The surface this nanobody covers on its target, a DUF4412 domain-containing protein from Acidobacteriota, is made mostly of beta strands and their adjoining loops. It offers leucine, isoleucine and phenylalanine side chains among polar and charged ones.

Target sequence: MKILRSVQILLLFMLASTGVWATGAHNFHTSLTRIDFKKDDKVLEISTQLFKHDLLPLLEKKLGKRVELDQTPGIDAVIFEYLNANFVLTDKSGEVKKLVWVGMEADVESVRVFFKTDSANGPDGYSLRNTLFFESFPEQSNLVICHFNGKKADLAFKVGDKTKTITANKRESTK

Starting nanobody: QVQLQESGGGLVQPGGSLRLSCAASGTLDDMLKLGWYRQAPGKERELVASILITGKTYYAESVEGRFTISRDNVKNTLYLQMNSLKPEDTAMYYCRDFYSNSWGQGTQVTVSS

Co-folded model of the target and the binder:
């Protein structure tokens, strides 16, 4: 029936002509970070999940060539350079913390980057700037949960946000 | 690894309502991003709605205004309230924790007269 073909063609044109129709992969631009204070080791262990669909075009633009995460030599150093520029942690004394690369893992949709930094007493009162993908997506949300000393802090960064202080989440006391 | 279990699916007439639940083994207030996906017969799995730890929500255009995602951190449960259901909403519905890439087993929703 010609009516069904016309409807299908219209739907395909709408999907092809608007980049926003890519479901699941493109509707929600986020980065997801967990920070865990390991008191015995005096270290913050940090893992950041980056979406491949967001990351690969950025790396390819930077390098001027196609990138394959498992085959491109030195790609972890390029990713870490980007991370260092956009994930900046500053202690209470005002010193920028040195991040140390641990490794990365890739799955079908994402890359998880592992890194760490020294912290004698944990991240309470530290300042964080997280601008990952702000240059790419005006709707970007960078989400961070931080666990330390039996407490946790939630931080969210959107385009235009400044640094934010890591302090334990406030919640109403129950009596 | 987070374990997720959906419930609340069933058979409903067009225009009806259902509320899906997703019970989590981990604490929901540690989960940075949660979502509901669906997969209709012969189609790829698609994102229906997601909710960030901040409470911010996102909806697919096909369900916006009809579906509401929410979470209850006391009950440790993610919800999808589905109103004004249509035959095209017929699918297996899955909850997902994005950070751990954990999926539930799914619950069937069938909208048929």
């Amino acid at each position: 029936m010609k009516i069904l073909r016309s409807v299908q063609i219209l739907l395909l044109f709408m999907l092809a002509s608007t980049g926003v129709w890519a479901t699941g992969a493109h509707n929600f631009h986020t980065s997801l970070t967990r920070i865990d204070f390991k008191k015995d080791d005096k270290v913050l262990e940090i893992s950041t999940q980056l979406f491949k669909h967001d990351l690969l075009p950025l790396l390819e633009k930077k390098l001027g060539k196609r990138v394959e995460l498992d085959q491109t030599p030195g790609i972890d150093a390029v990713i870490f350079e980007y991370l260092n520029a956009n994930f900046v942690l500053t202690d209470k004394s005002g010193e920028v913390k040195k991040l140390v690369w641990v490794g990365m893992e890739a799955d079908v949709e994402s890359v998880r980057v592992f890194f760490k930094t020294d912290s004698a007493n944990g991240p309470d009162g530290y300042s964080l700037r997280n601008t990952l993908f702000f240059e790419s997506f005006p709707e970007q949300s960078n989400l961070v949960i931080c666990h330390f000393n039996g407490k946790k802090a939630d931080l969210a960064f959107k385009v235009g946000d400044k640094t934010k202080t890591i302090t334990a989440n406030k919640r109403e006391s129950t009596k | 690894q987070v374990q997720l279990q959906e419930s609340g699916g069933g058979l409903v007439q067009p225009g009806g309502s259902l509320r899906l639940s997703c019970a989590a083994s981990g604490t929901l207030d540690d989960m940075l991003k949660l979502g509901w996906y669906r997969q209709a017969p012969g189609k790829e799995r698609e994102l229906v709605a997601s909710i960030l730890i901040t409470g911010k929500t996102y909806y697919a255009e096909s369900v916006e205004g009809r579906f509401t995602i929410s979470r209850d951190n006391v009950k440790n449960t993610l919800y999808l309230q589905m109103n004004s259901l249509k035959p095209e909403d017929t699918a297996m519905y899955y909850c997902r924790d994005f950070y751990s890439n954990s999926w539930g087993q799914g619950t069937q929703v069938t909208v048929s007269s």

Every structure and outcome here is computed, with effects judged at a predicted interface and none measured. Each mutant is built on the template, the best design so far, and compared with it. Numbering is sequential along each chain, without an antibody scheme, and residues are the binder's unless assigned to the target.

## Mutant 1: a CDR3 hydroxyl

Tyr99 lies against target Leu32, Arg34, Gln49 and Arg112, and its side chain hydrogen-bonds to target Ser47 and Arg112. Which way does predicted binding move when we change Tyr99 to Phe?

Result: Sharply downward. The mutant has no reliable pose, suggesting that this template depends on the hydroxyl's hydrogen bonds.

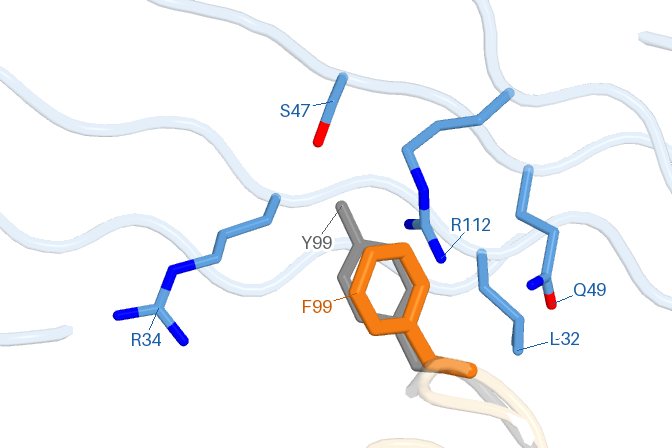
Tyr99 to Phe, overlaid on the template's pose, with the old side chain gray, the new one orange and target residues, including Ser47 and Arg112, blue. Throughout, dashed lines are the polar contacts of just the one model drawn; a bond that most other predictions lack is treated as absent in the text.

## Mutant 2: a CDR1 leucine

Binder Leu32 nestles among target Leu32, Leu143, Val144 and Ile145. Does Leu32 to Met improve predicted binding?

Result: No, it is a large regression. The nanobody cannot be placed with confidence. Perhaps this template needs the more rigid, branched leucine to stay seated.

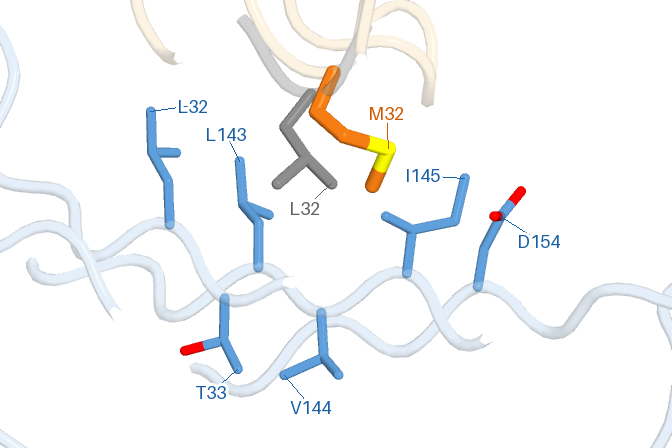
Leu32 to Met, overlaid on the template's pose, beside target Leu32, Leu143 and Ile145.

## Mutant 3: a CDR2 ring

Tyr58 rests on target Phe28. Is Tyr58 to Arg expected to retain less affinity than the template?

Result: Yes, far less. No dependable pose emerges. A flexible, charged side chain is probably a poor replacement for one aromatic ring lying against another.

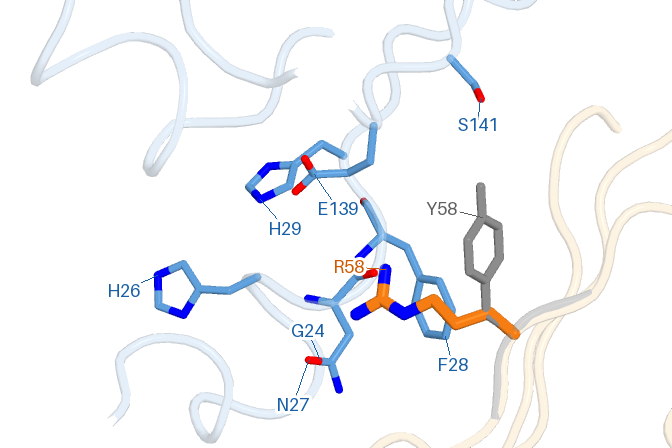
Tyr58 to Arg, overlaid on the template's pose, near target His26, Asn27 and Phe28.

## Mutant 4: the tyrosine next door

Tyr59, also in CDR2, has no lasting contact with the target. Would you expect Tyr59 to Phe to enhance affinity, reduce it or be neutral?

Result: It reduces predicted affinity. Phe59 makes no consistent contact either, so the contacts do not explain the loss.

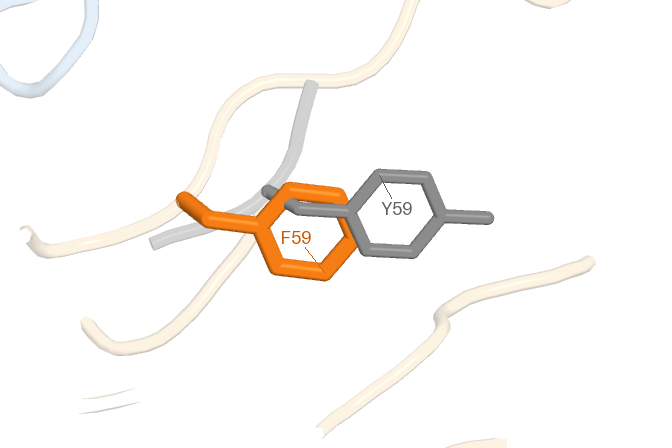
Tyr59 to Phe, with no target residue near enough to draw.

## Mutant 5: a CDR1 lysine

Lys33 lies across target Phe28 and Leu32 and hydrogen-bonds to target Thr30. In which direction does Lys33 to Met move modelled binding?

Result: Strongly upward, and this mutant becomes the template. Met33 fits against target Phe28, Thr30, Leu32 and Phe51, a largely nonpolar patch that probably prefers an uncharged partner. The pose shifts: Tyr37 gains a hydrogen bond to target Glu109, and Lys56 bonds to target Ser141 and the backbone of target Glu139. Tyr99 loses its backbone hydrogen bond to target Gln49.

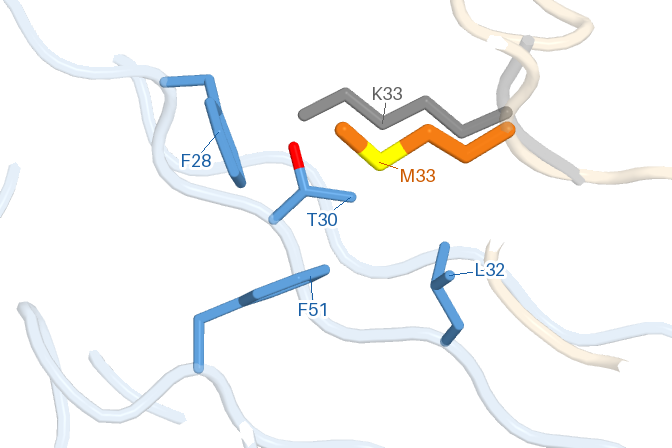
Lys33 to Met among target Phe28, Thr30, Leu32 and Phe51.

## Mutant 6: positions 30 and 52

Asp30 in CDR1 touches target Ile145 and forms a salt bridge with target Lys152, while Leu52 in CDR2 covers target Thr30 and Leu143. Do Asp30 to Thr and Leu52 to Gln together improve predicted binding?

Result: No, they set it far back. Thr30 meets target Arg34, Gln52 hydrogen-bonds to target Thr30 while still touching target Leu143, and Met33 leaves target Phe51. The lost salt bridge and poorer nonpolar packing may both contribute.

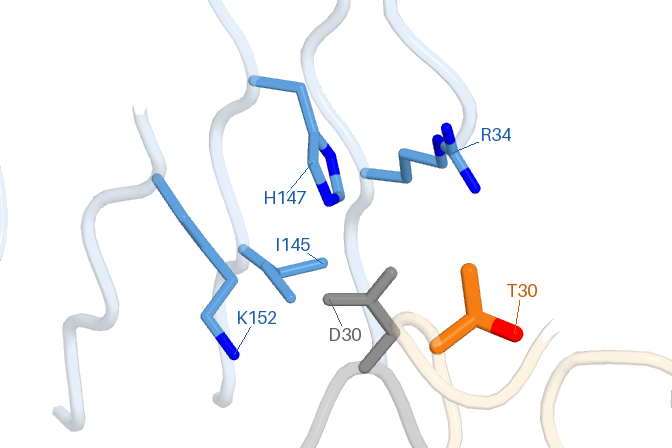
Asp30 to Thr near target Arg34, Ile145 and Lys152.

## Mutant 7: across CDR1 and CDR3

Binder Leu32 and Met33 cover the target's nonpolar residues, Arg96 pairs with target Glu109, and Tyr99 contacts target Leu32, Arg34, Ser47 and Arg112. With Leu32 to Met, Met33 to Leu, Arg96 to Tyr and Tyr99 to Leu, does less predicted affinity remain?

Result: Yes, much less. In a shifted pose, Met32 lies on target Leu143, Val144 and Ile145, while Leu33 misses target Thr30 and Phe51. Tyr96 grazes target Arg112, and Leu99 keeps only target Leu32. The salt bridges to target Glu109 and Lys152 vanish. These losses plausibly add up, but no single substitution can be blamed.

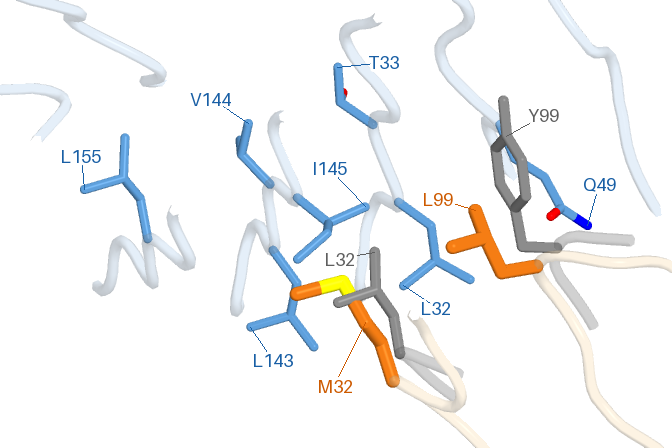
Tyr99 to Leu and Leu32 to Met near target Leu32, Gln49 and Ile145.

## Mutant 8: a CDR2 serine

Ser50 makes no consistent target contact in this template. Is Ser50 to Met enhancing, reducing or neutral for computed affinity?

Result: Reducing. Met50 reaches target Phe28, but Lys56 loses its hydrogen bond to target Ser141. The added bulk may nudge CDR2 out of place.

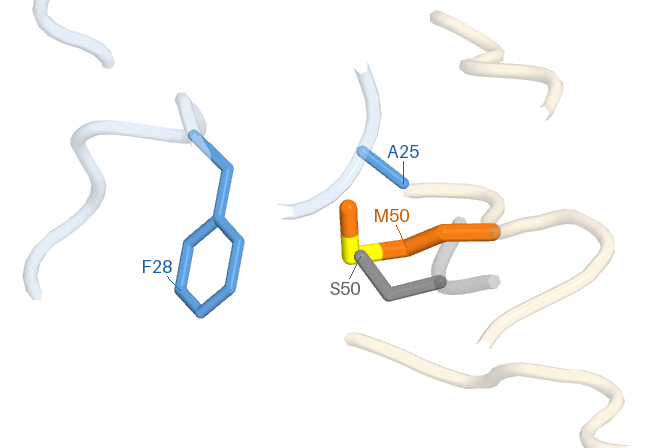
Ser50 to Met beside target Ala25 and Phe28.

## Mutant 9: positions 33 and 99

Met33 occupies the patch around target Phe28 and Phe51, and Tyr99 leans on target Leu32 and Arg34. Where do Met33 to Trp and Tyr99 to Asn take predicted binding?

Result: Steeply down, with no trustworthy pose. Tryptophan may be too large for the patch and asparagine too small to replace a ring, though the effects cannot be separated.

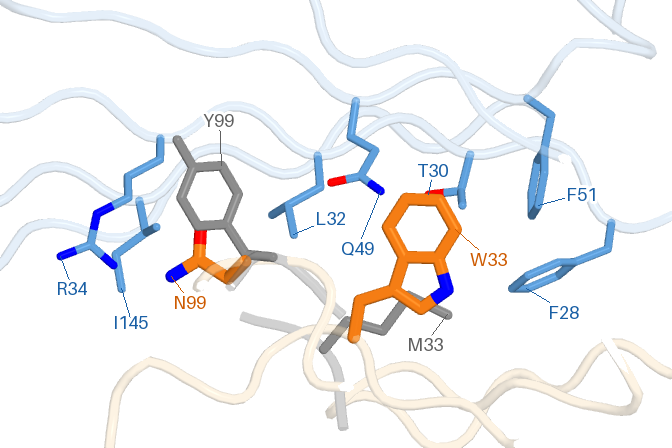
Met33 to Trp and Tyr99 to Asn near target Phe28, Leu32, Arg34 and Phe51.

## Mutant 10: position 50 again

Ser50, as we saw, has no regular partner on the target. Is Ser50 to Gly an improvement in modelled binding?

Result: No, a regression. Gly50 only brushes target Phe28. Phe98 gains contact with target Phe28 and Tyr99 with target Gln49, but Leu52 leaves target Thr30 and Lys56 again loses target Ser141. Since larger and smaller residues both cost that bond, serine may help position CDR2.

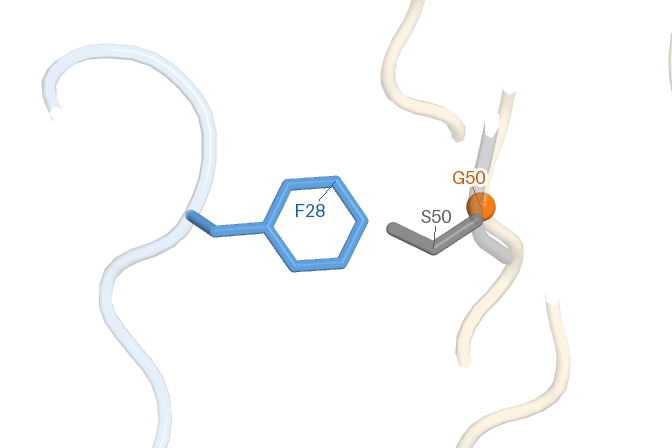
Ser50 to Gly beside target Phe28.

## Mutant 11: positions 30 and 50

Asp30 touches target Ile145 and pairs with target Lys152, while Ser50 remains unengaged. Do Asp30 to Met and Ser50 to Lys leave less predicted affinity?

Result: Yes, far less, and the pose becomes uncertain. Removing a salt bridge and placing a charge near target Phe28 are both possible causes.

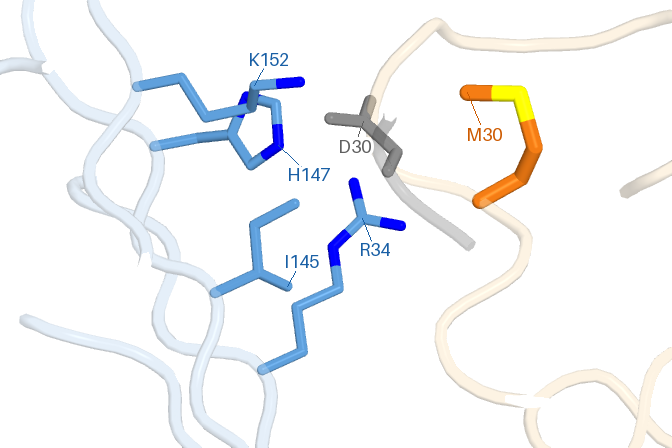
Asp30 to Met near target Arg34, Ile145 and Lys152.

## Mutant 12: positions 32 and 99

Binder Leu32 touches target Leu32, Leu143 and Ile145. Tyr99 rests on target Leu32 and Arg34 and hydrogen-bonds to target Ser47. How would you classify Leu32 to Met with Tyr99 to Phe: enhancing, reducing or neutral?

Result: Predicted affinity is enhanced, and both substitutions enter the template. Met32 keeps the leucine's partners. Phe99 lies against target Leu32, Arg34, Ser47 and Gln49 and retains the backbone hydrogen bond to target Arg112.

Recall that each substitution alone is very damaging in the starting design. The pose adopted with Met33 may make the hydroxyl dispensable and accommodate a flexible chain at 32. Alternatively, the two new residues may suit each other, and these mutants cannot tell us which.

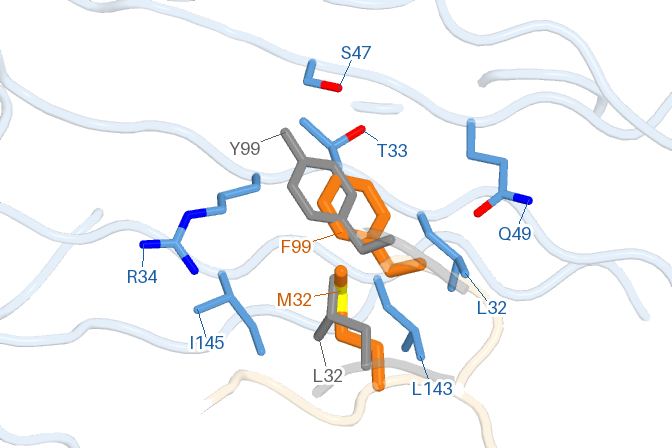
Tyr99 to Phe and Leu32 to Met near target Leu32, Arg34, Gln49 and Leu143.

## Mutant 13: across CDR1 and CDR2

Leu28 and Gly55 lack stable target contacts, Ile53 skims target Leu143, and Tyr58 lies on target Asn27 and Phe28. Which way does computed binding go with Leu28 to Ile, Ile53 to Leu, Gly55 to Leu and Tyr58 to Trp?

Result: Upward, and all four are carried forward. Trp58 spans target His26, Asn27 and Phe28, and Met32 adds target Thr33. Leu53 lightly touches target Leu143, Ile145 and Asp154, while Ile28 and Leu55 find no regular partner. The broader ring is a plausible contributor, but its effect is not isolated.

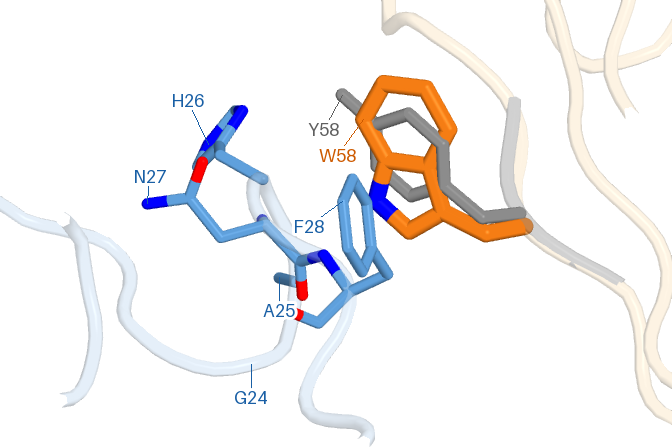
Tyr58 to Trp beside target His26, Asn27 and Phe28.

## Mutant 14: all three loops

Met33 and Trp58 share target Phe28, Arg96 pairs with target Glu109 close to the like-charged target Arg112, and Phe99 covers target Leu32, Arg34 and Gln49. Do Met33 to Val, Trp58 to Ile, Arg96 to Tyr and Phe99 to Asn improve predicted binding?

Result: No, it falls a long way, and no convincing pose remains. Shrinking three packing residues while removing a salt bridge probably strips away too much interface.

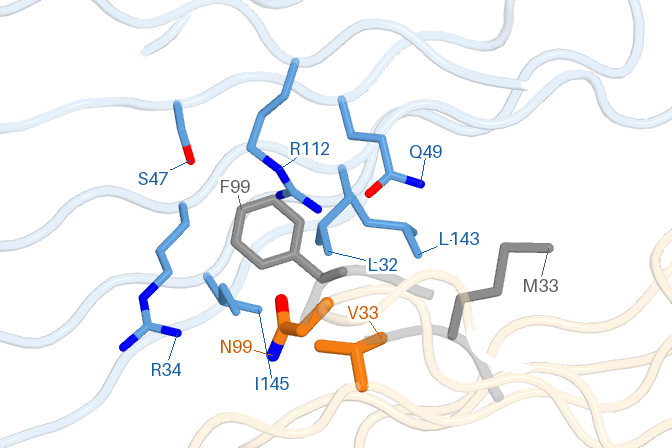
Phe99 to Asn and Met33 to Val near target Leu32, Arg34 and Gln49.

## Mutant 15: positions 33 and 50

Met33 contacts target Phe28, Thr30, Leu32 and Phe51, and Ser50 now just reaches target Phe28. Is less affinity expected with Met33 to Asp and Ser50 to Trp?

Result: Yes, much less. The nanobody finds no well-defined placement. Burying a carboxylate on a nonpolar patch is likely costly, and tryptophan may crowd the same region.

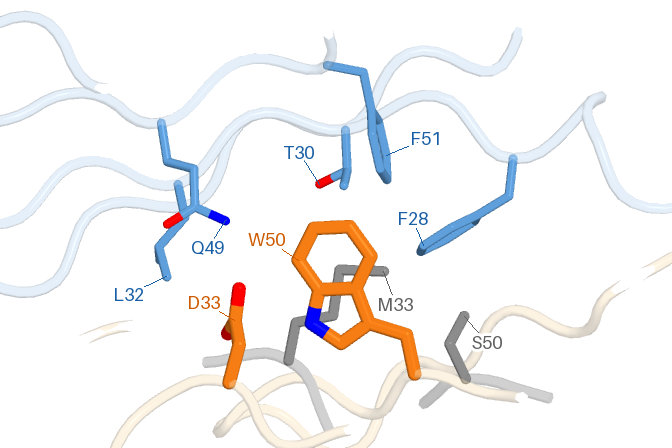
Met33 to Asp and Ser50 to Trp near target Phe28, Leu32 and Phe51.

## Mutant 16: positions 53 and 101

Leu53 grazes target Leu143, Ile145 and Asp154, and Asn101 in CDR3 brushes target Arg112. Taken together, are Leu53 to Asp and Asn101 to Gly enhancing, reducing or neutral?

Result: They reduce modelled affinity, although Phe98 gains a backbone hydrogen bond to target Gln49. Asp53 still skims target Leu143 and Ile145, as Gly101 does target Arg112. Repulsion from target Asp154 or a looser CDR3 is possible, but such faint contacts settle little.

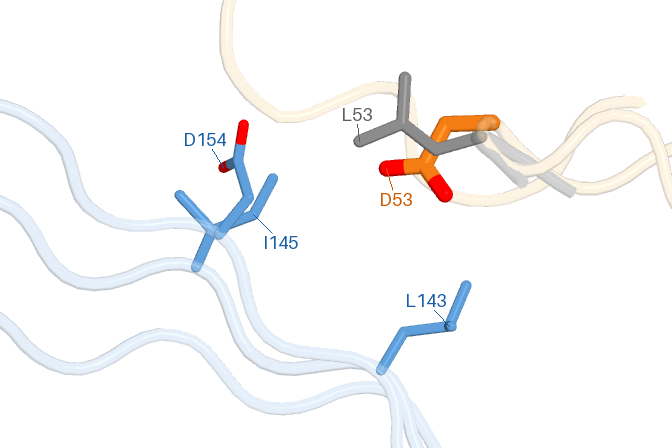
Leu53 to Asp near target Leu143, Ile145 and Asp154.

## Mutant 17: the ring at 99

Phe99 presses on target Leu32, Arg34 and Gln49. In which direction does Phe99 to His move predicted binding?

Result: Downward. His99 keeps target Arg34 and the backbone bond to target Arg112, but loses the other packing. Asp30 gains a salt bridge to target Lys152 and Phe98 a backbone bond to target Gln49, yet these apparently cannot offset a smaller, more polar ring leaving target Leu32.

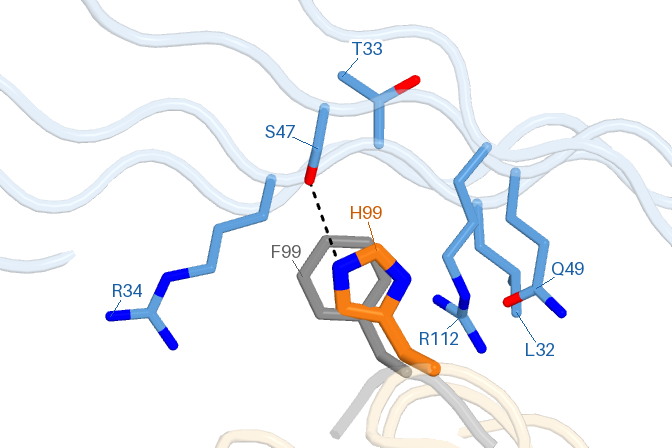
Phe99 to His near target Leu32, Arg34, Gln49 and Arg112.

## Mutant 18: positions 30, 33, 52 and 54

Asp30 now forms its salt bridge with target Arg34, and Met33 sits by target Phe28 and Phe51. Leu52 covers target Thr30 and Leu143, while Thr54 brushes target Leu143 and Ala156. Do Asp30 to Tyr, Met33 to Phe, Leu52 to Phe and Thr54 to Ile improve computed binding?

Result: No, this is a large regression, without a reliable pose. Three new rings may overfill the interface, and the charge at 30 is gone too.

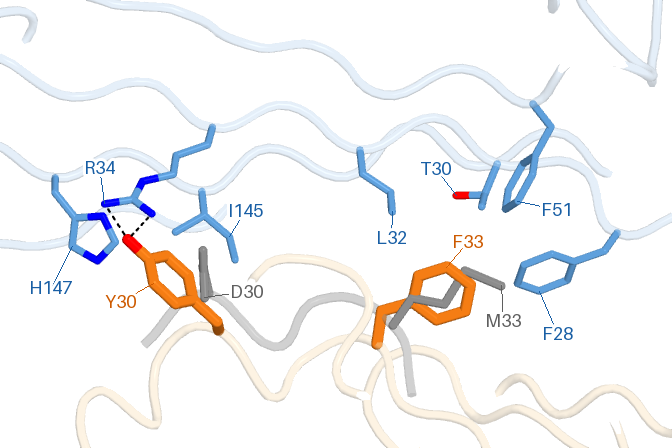
Met33 to Phe and Asp30 to Tyr near target Phe28, Arg34, Phe51 and Ile145.

## The best design

Mutant 13 is the best overall, predicted to bind far better than the start. It carries Leu28 to Ile, Leu32 to Met, Lys33 to Met, Ile53 to Leu, Gly55 to Leu, Tyr58 to Trp and Tyr99 to Phe.

Its sequence: QVQLQESGGGLVQPGGSLRLSCAASGTIDDMMMLGWYRQAPGKERELVASILLTLKTWYAESVEGRFTISRDNVKNTLYLQMNSLKPEDTAMYYCRDFFSNSWGQGTQVTVSS

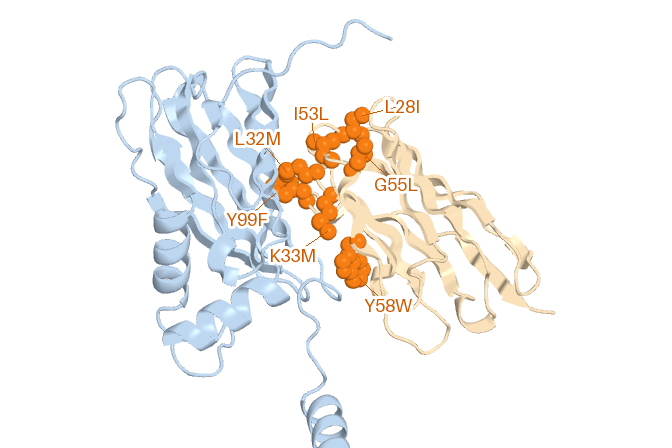
The whole final complex, with the target pale blue, the binder pale orange and side chains that differ from the start as orange spheres.

So what does this target want? The predictions favor a fitted nonpolar center around target Leu32. The clearest preference is methionine at binder position 33, reaching target Phe28 and Phe51. With that in place, they favor Met32 against target Leu143 and Ile145, paired with Phe99 against target Leu32, Arg34 and Gln49. They also favor an aromatic ring at 58 over target Phe28.

Around this center, the favored design keeps Leu52 on target Leu143 and a rim of polar partners: Asp30 for target Arg34, Arg96 and Tyr37 for target Glu109, and Lys56 for target Glu139 and Ser141. Support for these is less direct, since none is changed alone.

The predictions argue against lysine at 33, arginine at 58, histidine at 99, and methionine or glycine in place of Ser50. Combinations that put aspartate or a ring at 33, shrink 99 or remove the charge at 30 or 96 also fare badly. These preferences depend on context, so a substitution disfavored in one template can deserve another look once its neighbors or the pose change.